Nanobody recognition of a DUF1811 family protein from Virgibacillus

Target, a DUF1811 family protein: MAHPYKRYSIEQLQAEEELLREKLQKAEALGQRNYIAVHRRKIEIVRSYMLDASAFRPGDMRELKEDHEHYFKIDEVSGVVAWGHRIHKGNHETSGEREAVLLDLLGEKSK

Starting nanobody, numbered sequentially like the target: EVQLVESGGGLVQAGGSLRLSCVASGIELRVGLMAWYRQPPGNERDWVATILGSRTKYADSVKGRFTVSRDNAKNTLYLQMNSLEPEDTATYYCWDHYRYIWGQGTLVTVSS

Computed backbone of the complex, before any changes:
Amino acid sequence: MAHPYKRYSIEQLQAEEELLREKLQKAEALGQRNYIAVHRRKIEIVRSYMLDASAFRPGDMRELKEDHEHYFKIDEVSGVVAWGHRIHKGNHETSGEREAVLLDLLGEKSK
Amino acid sequence: EVQLVESGGGLVQAGGSLRLSCVASGIELRVGLMAWYRQPPGNERDWVATILGSRTKYADSVKGRFTVSRDNAKNTLYLQMNSLEPEDTATYYCWDHYRYIWGQGTLVTVSS
Repeated sequence: MAHPYKRYSIEQLQAEEELLREKLQKAEALGQRNYIAVHRRKIEIVRSYMLDASAFRPGDMRELKEDHEHYFKIDEVSGVVAWGHRIHKGNHETSGEREAVLLDLLGEKSK
Repeated sequence: EVQLVESGGGLVQAGGSLRLSCVASGIELRVGLMAWYRQPPGNERDWVATILGSRTKYADSVKGRFTVSRDNAKNTLYLQMNSLEPEDTATYYCWDHYRYIWGQGTLVTVSS
């Protein structure tokens, strides 16, 4: 499924987020777990397009919103994803394989 | 603590200019969608301008007179207001859309 948010105006991105949040609220009220997951992911994508990708740079160590045990070390930014590796906060070892993370899921720089 | 603090408001005669500043602390201001809003006395808060990276958009009532910009080194968002009119009298607010954070506001009064 393609999301052509790349070509959306600022107004279209804002309208899409508002619509998706309304759909999410309805899915939550009805207990529709699959729709909840789909709408949440779409919100993460549209919000990533509301970020200035140039503020995310290779070499950055960033917090992860859904993983408090690791930093994410960026090695490349492509569109609305950052490529890199998770780095364990306690021992500074690289964890897992190279992965792409939506910019919306990154937090503030640690270094 | 994350805060947005506006400044630069004041009393100015019609036809004059002011530059408003919004300084962020505890966050990188440049990262997400930012906006200026204003609230005229006794009225609702109205959208003025939006900035995301190099992209900007303005309300029709301020086009050609107002310019939103950003100084990333100073972590500051600006609103340059030229050719001010009495109808521009309002409290001006900085809005971080991505984080849903309002500043405290700065009052602009334009006298005839």

Nothing here has been tested at the bench, and all structures and binding outcomes are computed.

Round 1. For L52W in CDR2, the prediction is a steep decline from the starting design, which is the first template. The binder's L52 nestles against target I10, M50 and L51, whereas the tryptophan variant cannot be placed reliably on the target. This hydrophobic patch probably has too little room for a rigid indole ring.

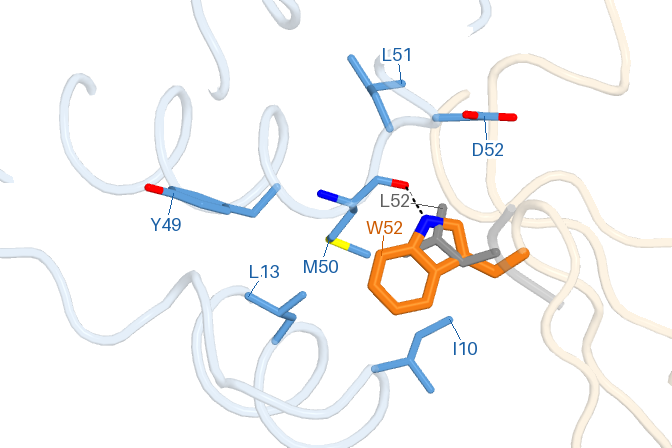
L52W near target I10, M50 and L51, with the old side chain gray, the new one orange and target residues blue. Only one of the repeated predictions is pictured each time, with dashes for its possible hydrogen bonds; the description keeps to bonds found in a majority of the models.

Round 2. L33F/K57G seems, in the model, to hurt binding badly. In CDR1, L33 rests on target I10 and Q14 and forms a main-chain hydrogen bond with M50, while K57 in CDR2 makes a salt bridge to target E11. The variant has no dependable binding geometry. Crowding by phenylalanine and loss of the lysine's charge are both plausible causes.

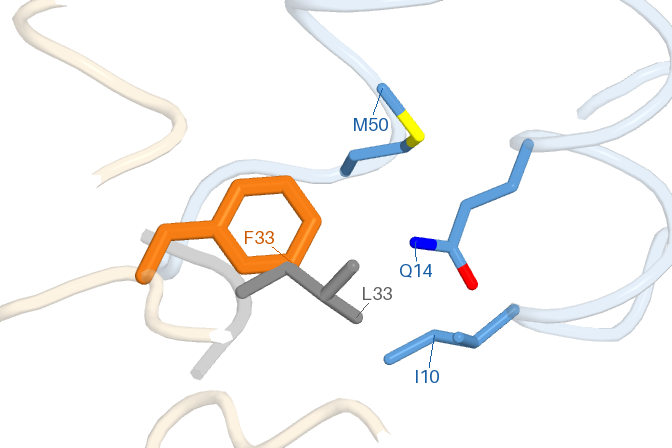
L33F with target I10, Q14 and M50.

Round 3. With G53S/R99Y present, the binder's hold is expected to loosen sharply. G53 in CDR2 only grazes target D52, and R99 in CDR3 forms a salt bridge with target E108. The model finds no convincing complex. Tyrosine cannot supply the positive charge, but serine may also disturb a loop that relies on glycine's flexibility.

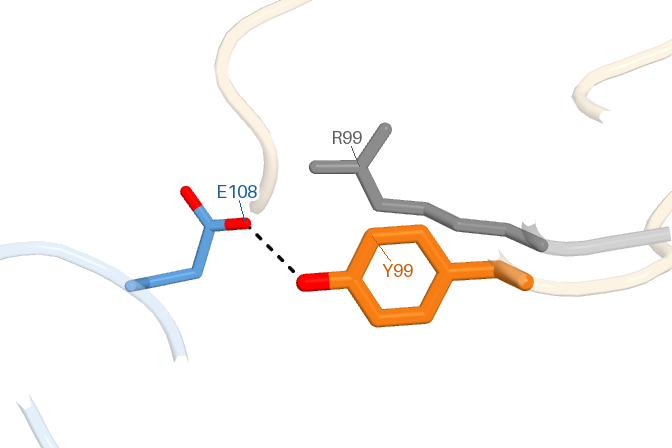
R99Y with target E108.

Round 4. The H97Y variant has much weaker predicted binding than the template. Histidine at this CDR3 position hydrogen-bonds to E17 on a target helix, and with tyrosine the binding mode becomes uncertain. The longer ring presumably cannot place its polar group where the compact imidazole does.

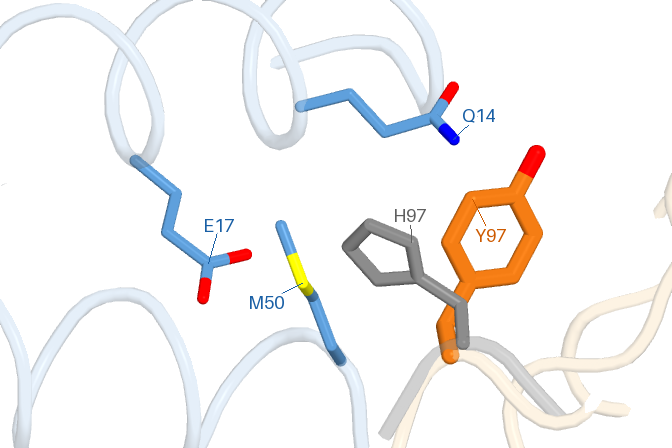
H97Y laid onto the earlier design's pose, with target Q14, E17 and M50.

Round 5. Carrying E28I/Y100K, the binder is predicted to attach about as firmly as before, and the template stays. In CDR1, isoleucine gives up the salt bridges from E28 to target R62 and K109, but also removes a negative charge near target E108. In CDR3, lysine turns the hydrogen bond from Y100 to target E17 into a salt bridge. Elsewhere, the backbone of binder L29 gains a hydrogen bond to E108, and framework R70 loses its bridge to target D52. Gains and losses may roughly cancel.

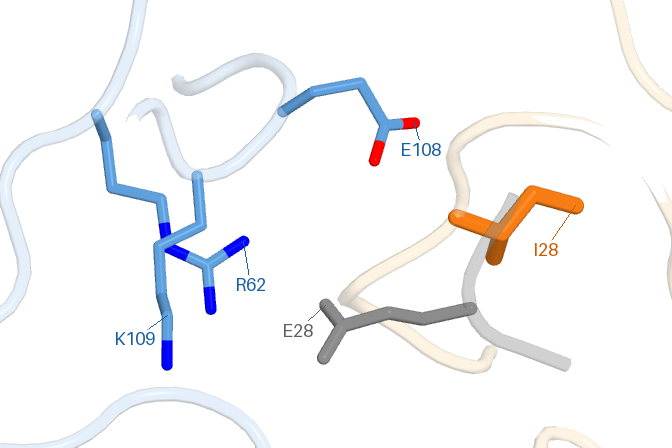
E28I with target R62, E108 and K109.

Round 6. For G32N/R55P, computed affinity falls far below the template's. G32 in CDR1 lies at the edge of target M50 and L51, while R55 in CDR2 leans on target I10 and hydrogen-bonds to the backbone of Y8. No trustworthy pose emerges. Asparagine adds bulk close to the target, and proline both removes the arginine's donor groups and constrains the loop, so either could be responsible.

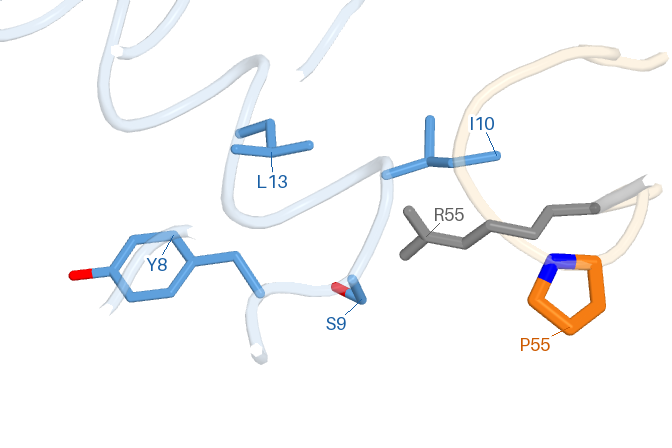
R55P laid onto the earlier design's pose, with target Y8, S9, I10 and L13.

Round 7. I27M/L33V in CDR1 seems to matter little for predicted binding and is not retained. Methionine, like isoleucine, only brushes target E108. Valine keeps the main-chain bond to target M50 and the contact with I10, and trades packing on Q14 for packing on M50. Binder H97 loses its bond to target E17. Position 33 appears to tolerate a smaller aliphatic side chain, at least in this pairing.

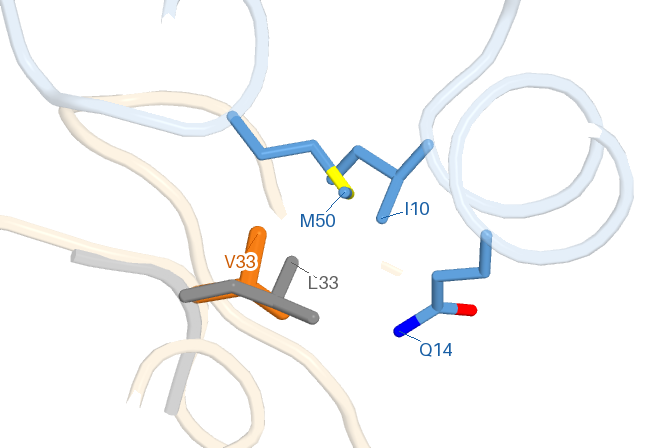
L33V with target I10, Q14 and M50.

Round 8. With R99K/Y100K in CDR3, the modelled hold loosens greatly. The template pairs R99 with target E108 and Y100 with E17, but the variant has no well-defined placement. Since Y100K was tolerated in round 5, suspicion falls on R99K or the combination. Lysine keeps the charge yet lacks arginine's reach and its broad hydrogen-bonding head.

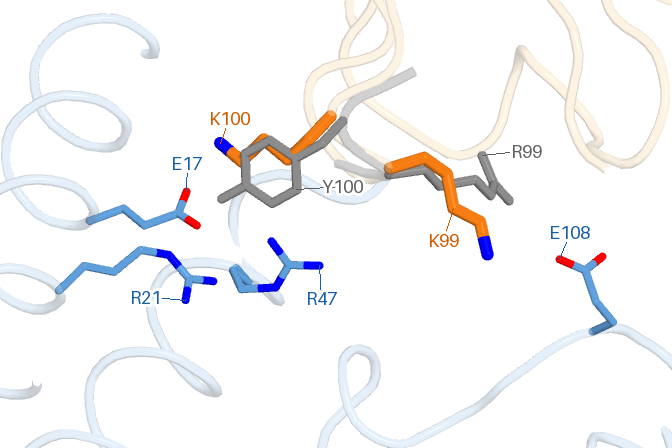
R99K/Y100K with target E17, R21, R47 and E108.

Round 9. The L33F/K57R variant is predicted to bind far more weakly than the template. Again the model cannot settle on a complex, although arginine preserves the charge facing target E11. The replacement shared with round 2 is L33F, which suggests that an aromatic ring fits poorly among target I10, Q14 and M50, though it has not been tried alone.

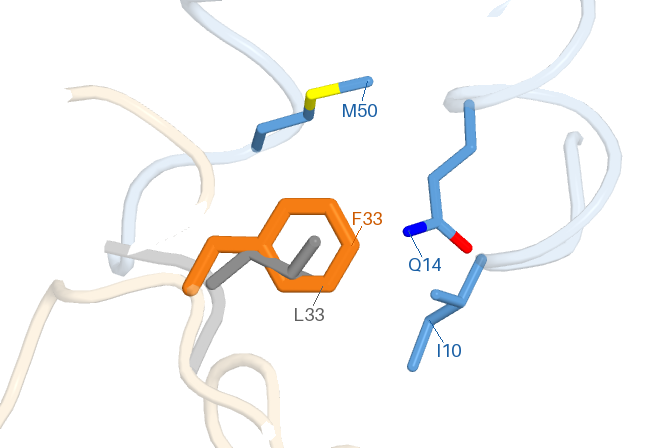
L33F laid onto the earlier design's pose, with target I10, Q14 and M50.

Round 10. Carrying K57R/Y100D, the binder is expected to attach more firmly, and this design becomes the template. Binder R57 keeps the salt bridge to target E11 and also lies against I10. D100 gives up the tyrosine's bond to target E17 and finds no lasting partner. Nearby, binder H97 gains packing and a hydrogen bond with target R47, and Y98 bonds to the backbone of target L106, while binder L33 loses contact with I10 and R55 its bond to Y8. The benefit may come from arginine's larger surface, a resettled CDR3, or both. This result also strengthens the case against L33F.

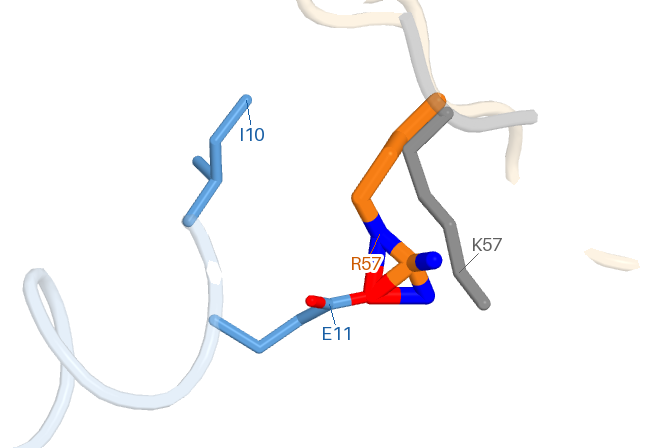
K57R with target I10 and E11.

Round 11. For Y98I in CDR3, the prediction is a decline from the new template. Y98 lies against target L51 and K65 and hydrogen-bonds to the backbone of L106. Isoleucine keeps the main-chain bond to target R47 and packs against R47, M50 and L51, but cannot bond to L106. Neighboring H97 also loses its hold on R47. Hydrophobic contact apparently does not make up for a long side chain with a polar tip.

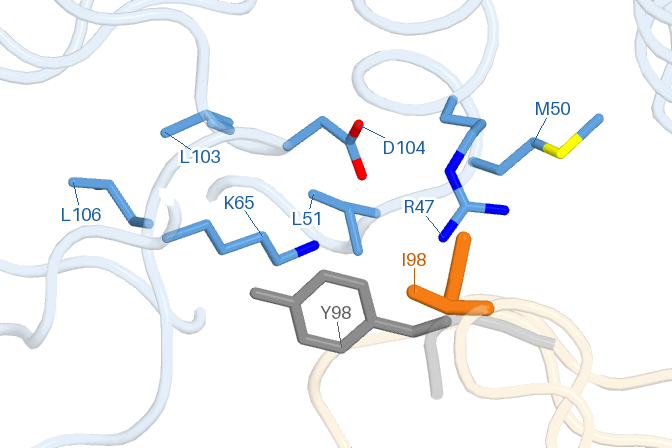
Y98I with target R47, M50, L51, K65 and L106.

Round 12. E28H/R99Y seems, by computation, to hurt binding severely. The salt bridges from binder E28 to target R62 and from binder R99 to target E108 both disappear, and the new rings merely skim E108. Binder R30 also leaves target A55, and H97 loses its hydrogen bond to R47. Removal of E28 was tolerated in round 5, whereas every variant lacking R99 has fared badly, so the arginine is the likelier loss, though no variant isolates it.

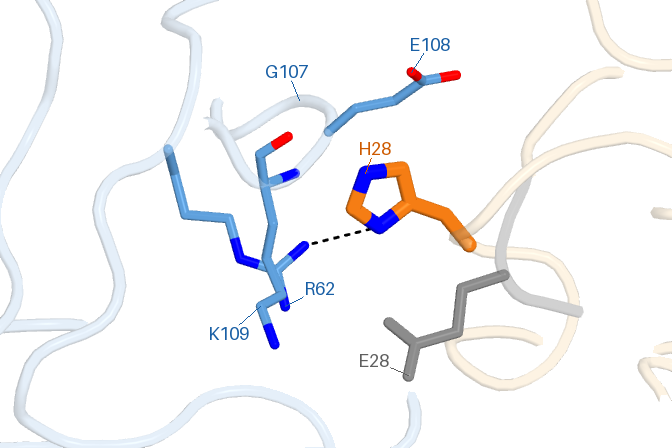
E28H with target R62, G107, E108 and K109.

Round 13. With L52Y present, the predicted hold loosens. Tyrosine still meets target I10 and M50 but loses the leucine's contact with L51, and binder R55 comes away from I10. Together with round 1, this suggests that the patch suits a branched aliphatic side chain better than a large, flat ring.

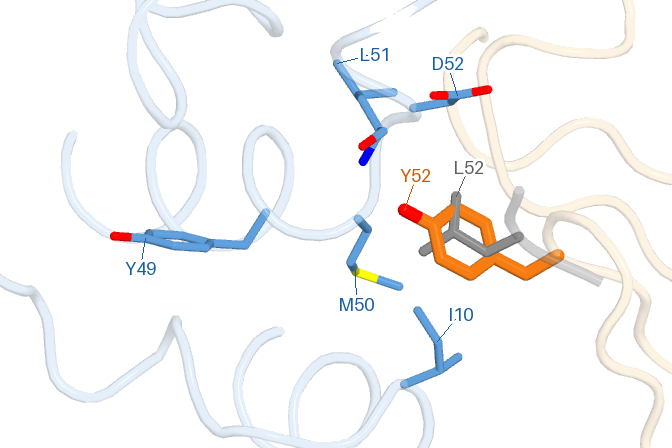
L52Y with target I10, Y49, M50, L51 and D52.

Round 14. The E28S/H97Y variant has far weaker modelled binding than the template, and its position on the target is unresolved. Serine cannot keep the salt bridge from E28 to target R62. H97, in this template, hydrogen-bonds to target E17 and R47 and packs against R47 and M50. H97Y was damaging alone in round 4 and may be enough to explain the result.

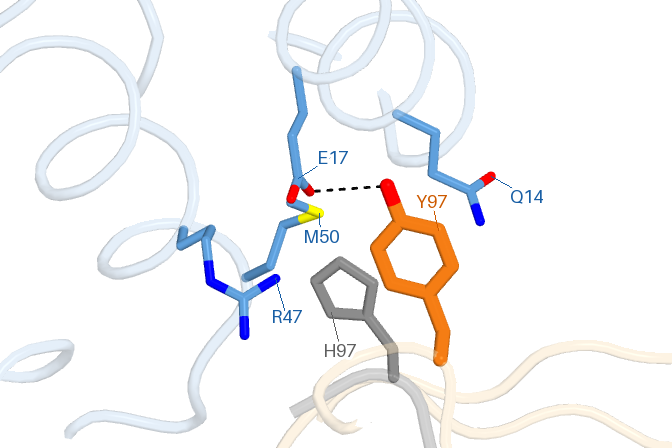
H97Y with target Q14, E17, R47 and M50.

Round 15. Carrying G32T, the binder is predicted to attach much less firmly, and no credible pose is found. The glycine's faint contacts with target M50 and L51 do not explain so large an effect. However, its neighbors V31 and L33 form main-chain hydrogen bonds with target D52 and M50. A side chain between them may block that close approach or distort the loop, which would also fit round 6.

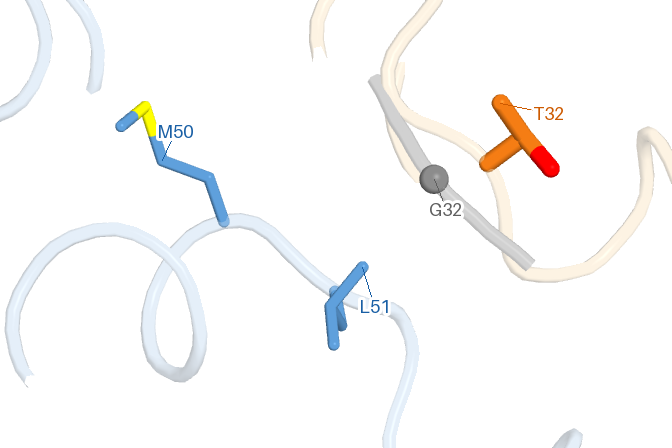
G32T laid onto the earlier design's pose, with target M50 and L51.

Round 16. For Y98R, predicted affinity rises far above the template's, and the replacement is kept. Arginine preserves the main-chain bond to target R47, the packing on L51 and the bond to the backbone of L106. It adds a hydrogen bond to the backbone of G107 and a salt bridge to E108, and the backbone of binder E28 now bonds to E108 too. Its long stem and charged, donor-rich tip appear well matched to this target loop, outweighing the nearby positive charge of target R62.

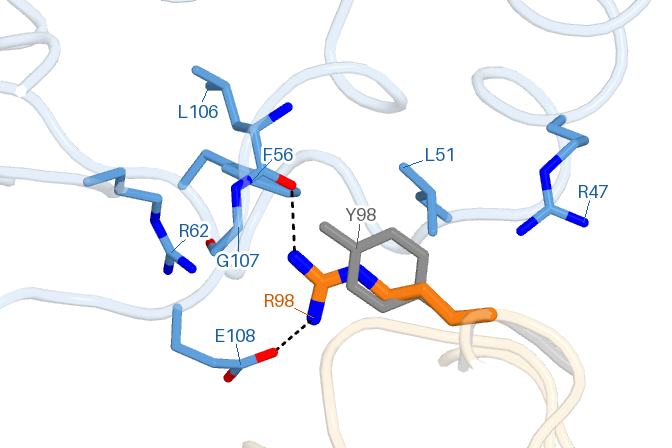
Y98R with target R47, L51, F56, R62, L106, G107 and E108.

The best design carries K57R/Y98R/Y100D and is predicted, with a confidently modelled interface, to bind far better than the starting nanobody: EVQLVESGGGLVQAGGSLRLSCVASGIELRVGLMAWYRQPPGNERDWVATILGSRTRYADSVKGRFTVSRDNAKNTLYLQMNSLEPEDTATYYCWDHRRDIWGQGTLVTVSS

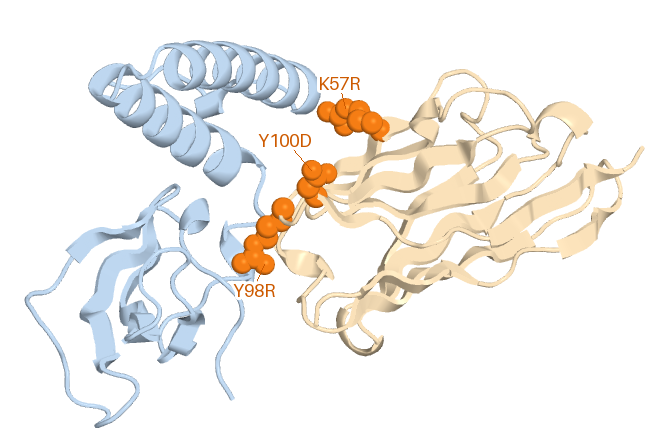
The whole final complex, with the target pale blue, the binder pale orange and side chains that differ from the start as orange spheres.

The predictions favor a binder that fits closely over the target's hydrophobic I10, M50 and L51 and meets the surrounding charges with complementary side chains. At the center, they favor leucine at binder position 52, leucine or valine at 33, and glycine at 32, with main-chain bonds from V31 and L33 to target D52 and M50. In CDR3, they favor histidine at 97 between target E17 and R47, and arginines at 98 and 99 directed at E108, with R98 also bonding to the backbone of L106 and G107. Binder R57 pairs with target E11, and binder R70 with target D52. Positions 27, 28 and 100 appear more forgiving.

The predictions argue against large aromatic rings at 33, 52 and 97, added bulk at 32, a short, purely hydrophobic side chain at 98, and probably any replacement of R99, even by lysine.